The starting design is a nanobody that sits against the strands of bacterial large ribosomal subunit protein uL18, with CDR2 and the nearby framework making most of the contact.

Target: MNHKTRKLSRKIRVSSKVKSVARRPRLHVVRSNKHVYVQIIGGGGKIIASACDVGLKGTKTQKALEVGKIIAGKALKQKVDRIAFDRGAYKFHGRVKAIASGARDAGLQF

Starting nanobody: QVQLVETGGGLVQPGGSLRLSCTASGFTFEINMMTWYRQAPGKQRELVAVIFAVDDDANYTDSVRGRFTISRDNTKNMVYLQMNSLKPEDTAVYYCNVNRNSSWGQGTQVTVSS

The two are predicted to dock like this:
Amino acid sequence: MNHKTRKLSRKIRVSSKVKSVARRPRLHVVRSNKHVYVQIIGGGGKIIASACDVGLKGTKTQKALEVGKIIAGKALKQKVDRIAFDRGAYKFHGRVKAIASGARDAGLQF
Amino acid sequence: QVQLVETGGGLVQPGGSLRLSCTASGFTFEINMMTWYRQAPGKQRELVAVIFAVDDDANYTDSVRGRFTISRDNTKNMVYLQMNSLKPEDTAVYYCNVNRNSSWGQGTQVTVSS
């Protein structure tokens, strides 16, 4: 019917999907032109771990894979082995996919 | 609205030191990672150091690793960059920022004169 009603419906739909995995900490991805940053966000918005590709070597995709492994290692040290992967508005390909692959390779379940 | 004010730049001789400061406002500082960038004349802005919100963990580019130290004070909403063993190639305008913010402060000029 109107702009507010359609906007609210989209918000509810997205929120419902996130809530279905909300008992797990979220692995949240942020991307800039040159770099990728990740953080694991637990209950209450508490940041459990963070990593980025600054100072890593290789292609952007190789560095993203390594970032995935690094954040997984940090998560496991904090006894977090299960997460919800939160790609935000980014498509699941390229560097975002590589982060997920690296995190799974290093032992995170999602 | 995000506001970033960089200070502490100046003219130094090679081998010298400077400490840059960044006062940040307009966002929840203590939960955000903070970054220092630099831009030399005619070059693209490049990242030099990142400090995370958790455990004050930090990453550095190879060109500054071992010489620069990024730190933060969440009670003052401030980020610092301690720059030691400065080289002429460190000459640039230095900027701080918070991730995903597209606005920049005025920066602070660092000049390393041989």

Numbering is sequential along each chain, with no antibody scheme applied. The binder's F52 lies across target S50, A51 and C52, while its L47, V50 and N59 gather around target V54. Binder D57 and D62 form salt bridges with target K74 and K57, respectively. All structures and outcomes here are model predictions, plausible but untested by experiment.

Each step substitutes binder residues in the reference, the best design so far. The first is N59S, replacing an asparagine that packs on target C52 and V54 and hydrogen-bonds to the latter's backbone. The variant ranks lower. It has no reliable pose to inspect, but serine may be too short to do both jobs.

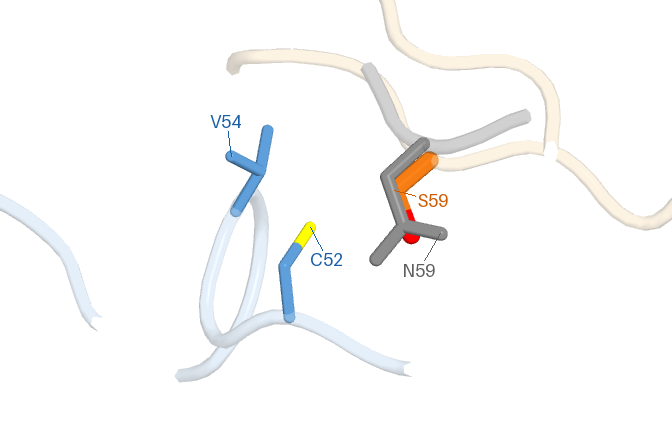
N59S near target C52 and V54, with the old side chain gray, the new one orange and target residues blue. Here and below, any dashes link polar atoms that lie close in one sampled model; the description keeps to bonds found in a majority of the models.

F52D/D57G removes both the ring lying on target S50 to C52 and the salt bridge to target K74. Predicted binding is reduced, and the binder's placement becomes uncertain. Burying a carboxylate or losing the charge pair could each be responsible.

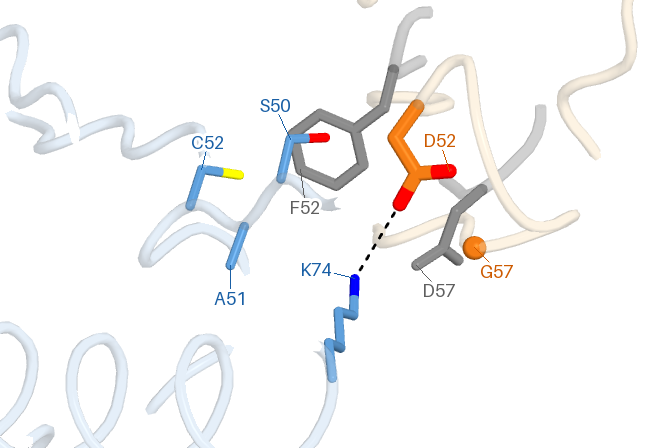
F52D/D57G with target S50, A51, C52 and K74.

In CDR3, R100L/S102P replaces an arginine packed on target V30 and a serine with no stable contact. The predicted effect is negative. The model cannot place this variant confidently, so lost arginine packing cannot be separated from proline's constraint on the loop.

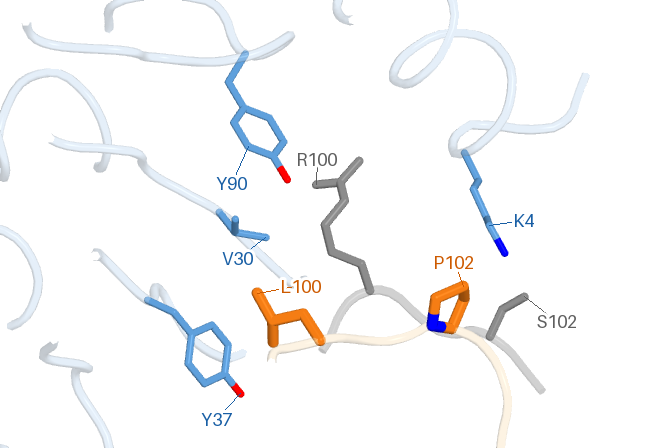
R100L/S102P with target K4, V30, Y37 and Y90.

I31P changes a CDR1 residue that only grazes target I47. The ranking is essentially unchanged, and the reference stays. Proline grazes I47 too, suggesting that isoleucine contributes little here.

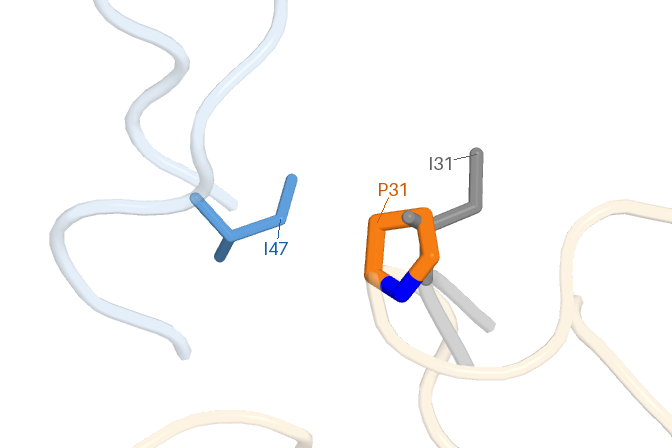
I31P beside target I47.

F52N/R100G takes away the ring on target S50 to C52 and the arginine on target V30. This variant is far inferior by the score, with no dependable pose. Giving up two packing side chains at once is probably costly, though their shares are unknown.

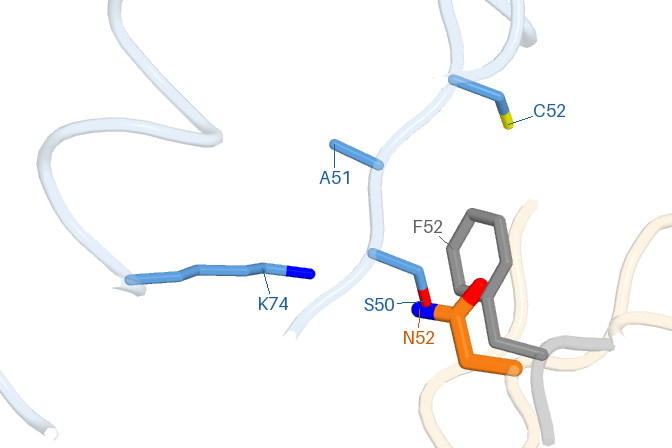
F52N with target S50, A51, C52 and K74.

N59K puts lysine in place of the amide that contacts target C52 and V54. The design ranks lower, again without a trustworthy pose. Since serine also falls short, asparagine's compact, neutral shape may be what suits this spot.

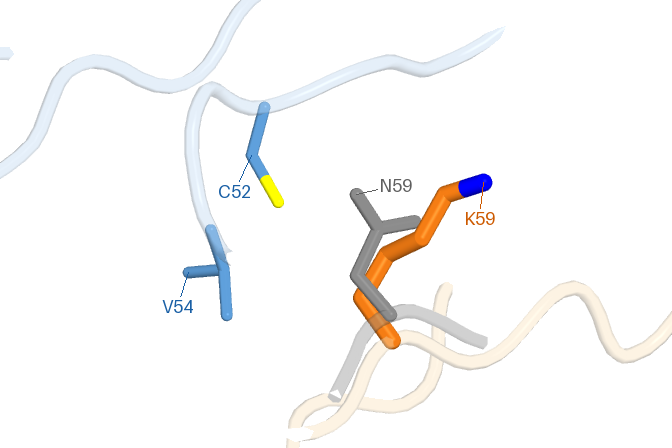
N59K near target C52 and V54.

N99T alters a CDR3 residue with no persistent target contact. The modelled interface improves greatly, and this becomes the reference. Threonine packs on target Y37, and binder M33 now also reaches target Q39. A branched side chain with a methyl group likely offers the aromatic ring a better surface than an amide does.

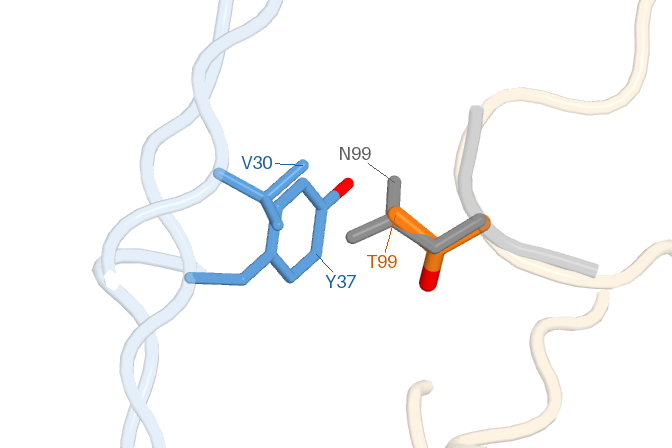
N99T with target V30 and Y37.

V54L enlarges the binder's own V54, which rests on target I47 and I48. Predicted binding is sharply reduced, and no clear pose emerges. Both side chains are hydrophobic, so the likely issue is shape: leucine is longer and branches farther from the backbone.

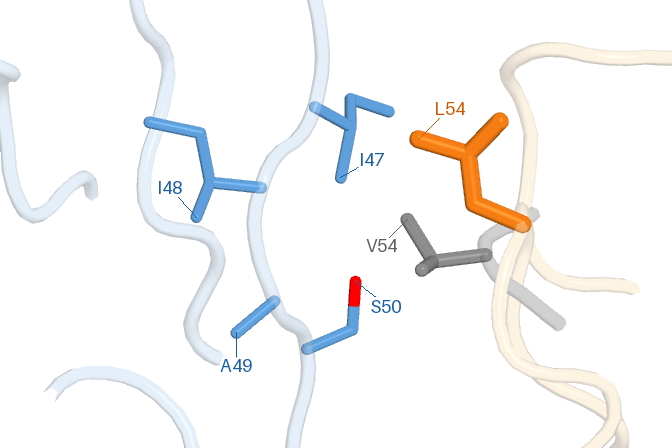
Binder V54L with target I47, I48, A49 and S50.

D57T neutralizes the aspartate paired with K74, on a target helix. The predicted effect is strongly negative. Threonine still hydrogen-bonds to the lysine, which suggests that a polar contact is a poor replacement for the charge attraction.

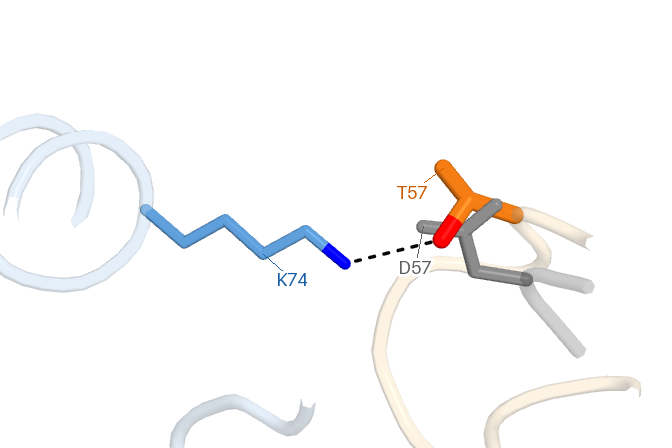
D57T beside target K74.

F52Y adds a hydroxyl to the ring covering target S50 to C52. It ranks far lower and lacks a confident placement. With only this position changed, a reasonable inference is that the site has no room, or no partner, for a polar tip.

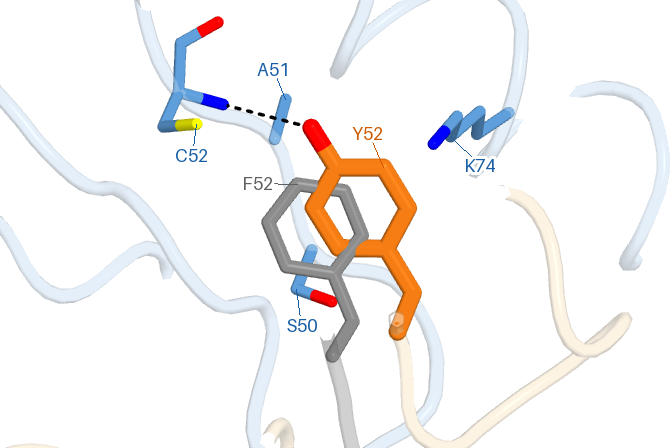
F52Y with target S50, A51, C52 and K74.

I31V/F52L trims the isoleucine now brushing target Q39 and I47 and replaces the ring on target S50 to C52. The pair is inferior by the score. Leucine keeps the ring's partners, while valine packs on I47 and hydrogen-bonds to Q39 through its backbone. Binder A53 gains a backbone hydrogen bond to target S50, and binder D55 pairs with target K74. These gains do not explain the decline; leucine may fill the site less well.

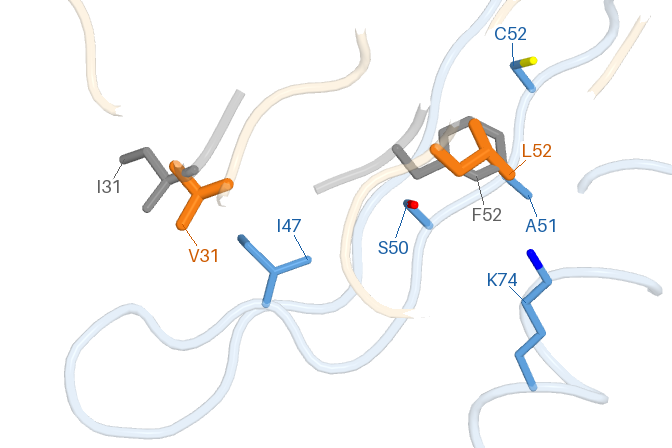
I31V/F52L with target I47, S50, A51, C52 and K74.

M33N replaces the CDR1 methionine packed on target Y37 and Q39. The modelled interface deteriorates badly. Asparagine loses Y37 and only skims target Q39 and S50. Binder V54 picks up target A49 and binder D55 reaches target K74, but these apparently cannot make up for methionine's long, nonpolar reach.

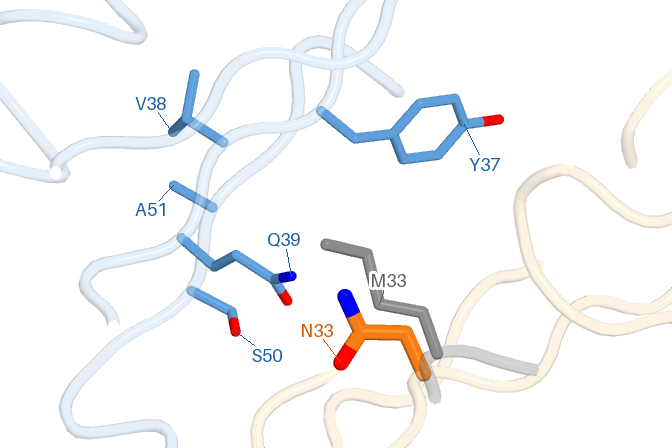
M33N with target Y37, V38, Q39, S50 and A51.

I31R/N59W changes the light contact with target Q39 and I47, along with the asparagine now hydrogen-bonded to the backbones of target C52 and V54. It ranks much lower. The binder adopts a different pose, with arginine making no lasting contact and tryptophan packing on target H28 and V30 and hydrogen-bonding to target Y90. The added bulk may not fit the original arrangement, though neither substitution is isolated.

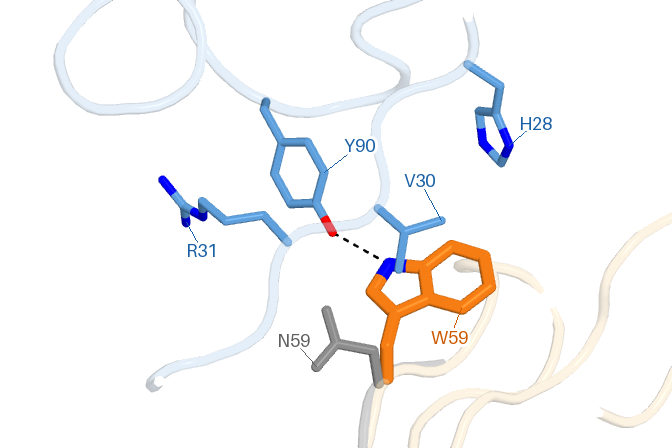
N59W with target H28, V30, R31 and Y90, the old binder overlaid on the new pose.

I31L/F52A reshapes the residue skimming target Q39 and I47 and cuts the ring on target S50 to C52 down to a methyl. Predicted binding drops steeply, leaving the pose unresolved. Lost packing at binder position 52 is a plausible cause, although leucine could contribute.

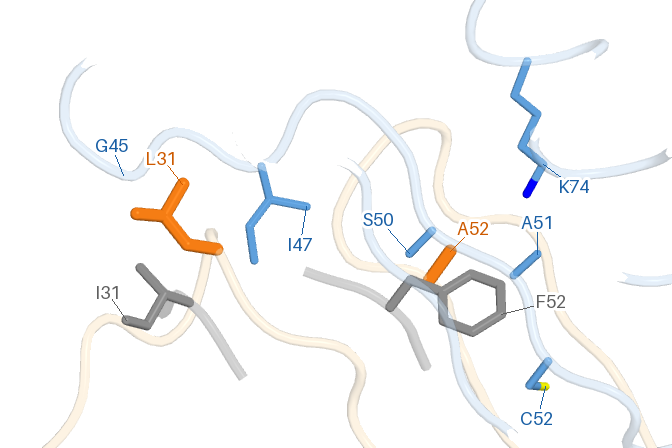
I31L/F52A with target G45, I47, S50, A51, C52 and K74.

I31A/T99V shrinks that same lightly engaged isoleucine and swaps the hydroxyl of the threonine on target Y37 for a methyl. The pair is superior by the score and is carried forward. Alanine keeps the faint contacts, valine packs on target V30 as well as Y37, and binder V54 extends to target A49. A fully nonpolar residue 99 would suit its neighbours, but the credit belongs to the two substitutions together.

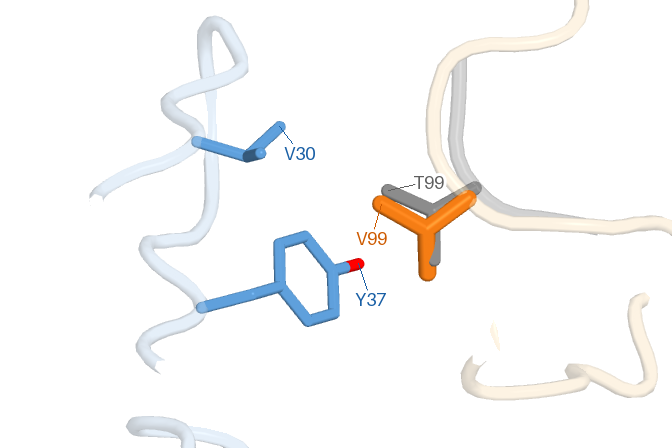
T99V with target V30 and Y37.

F29G removes a CDR1 ring that has no steady contact with the target. The predicted effect is positive, making this the new reference. Glycine makes no contact either, but binder N32 now hydrogen-bonds to target Q39 and S50 and packs on I47. Meanwhile, binder V50 leaves target C52, and binder N59 loses its hydrogen bonds to the target backbone. The benefit is probably indirect, with a more flexible loop letting N32 settle in.

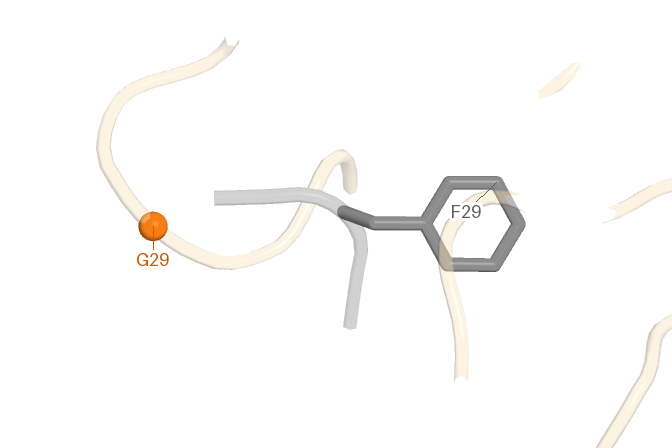
F29G, with the old binder overlaid on the new pose and no target residue near enough to draw.

F52M/D57E replaces the ring on target S50 to C52 and lengthens the acid paired with target K74. The modelled interface deteriorates. Both new residues keep their partners, and binder M33, V50 and A53 gain packing on target S50, C52 and I47, respectively. However, binder N32 loses its hydrogen bonds and binder V54 leaves target A49, so similar chemistry in a different shape may disturb the neighbours.

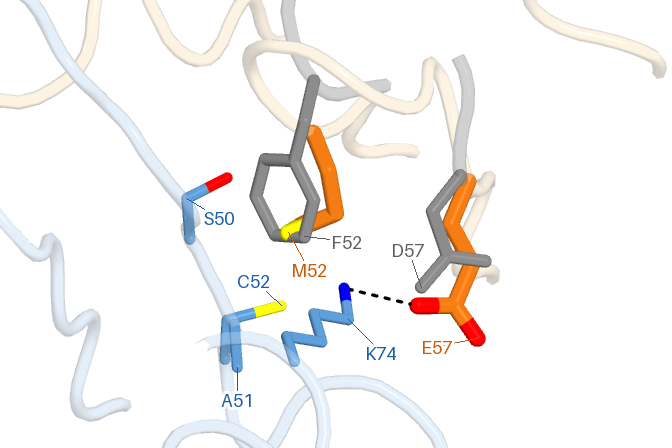
F52M/D57E with target S50, A51, C52 and K74.

N32L replaces the amide that hydrogen-bonds to target Q39 and S50 and rests on I47. The variant ranks lower. Leucine keeps the I47 packing but cannot form those bonds, which likely explains the loss. Binder V50 regains target C52 and binder N59 regains its bond to the target V54 backbone, without closing the gap.

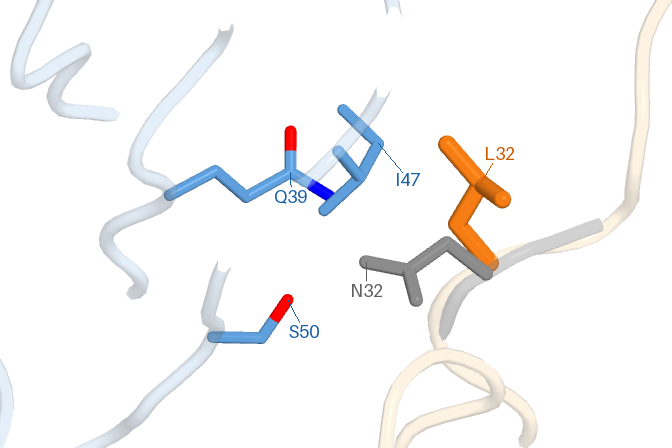
N32L with target Q39, I47 and S50.

The best design overall is the start plus F29G/I31A/N99V. It ranks far above the starting nanobody and has a confidently predicted interface.

Final nanobody: QVQLVETGGGLVQPGGSLRLSCTASGFTGEANMMTWYRQAPGKQRELVAVIFAVDDDANYTDSVRGRFTISRDNTKNMVYLQMNSLKPEDTAVYYCNVVRNSSWGQGTQVTVSS

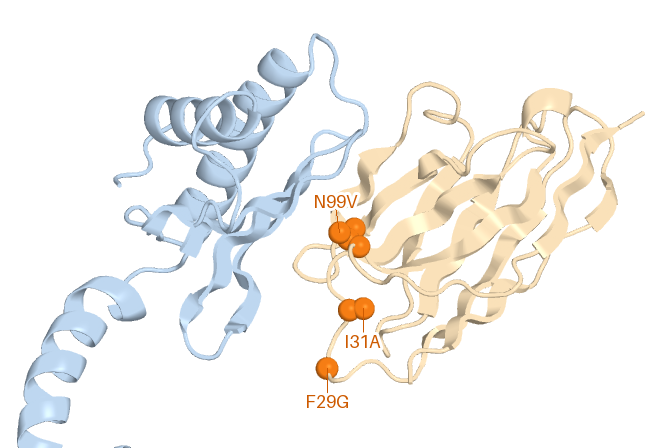
The final complex, with the target pale blue, the binder pale orange and side chains that differ from the start as orange spheres.

Against this target, the predictions favor closely fitted nonpolar side chains over the strands. That means binder F52 on target S50 to C52, binder V54 on target I47 to A49, and binder M33 on target Y37 and Q39. A small branched residue at binder 99 adds packing on Y37, while binder R100 covers target V30. Around target V54, binder L47, V50 and N59 complete the surface, and no tested replacement for N59 does as well.

Polar groups are favored where they have partners: an amide at binder 32 for target Q39 and S50, and aspartate at binder 57 for target K74. The final model also pairs binder D55 with K74 and binder D62 with target K57. Binder R65 hydrogen-bonds to the target G55 backbone, though it sits near the like charge of K57.

In CDR1, glycine at 29 is favored and a small residue at 31 is enough. The predictions argue against replacing binder F52, even with tyrosine, and against enlarging binder V54, putting a short polar residue at 33, neutralizing D57 or making 32 hydrophobic.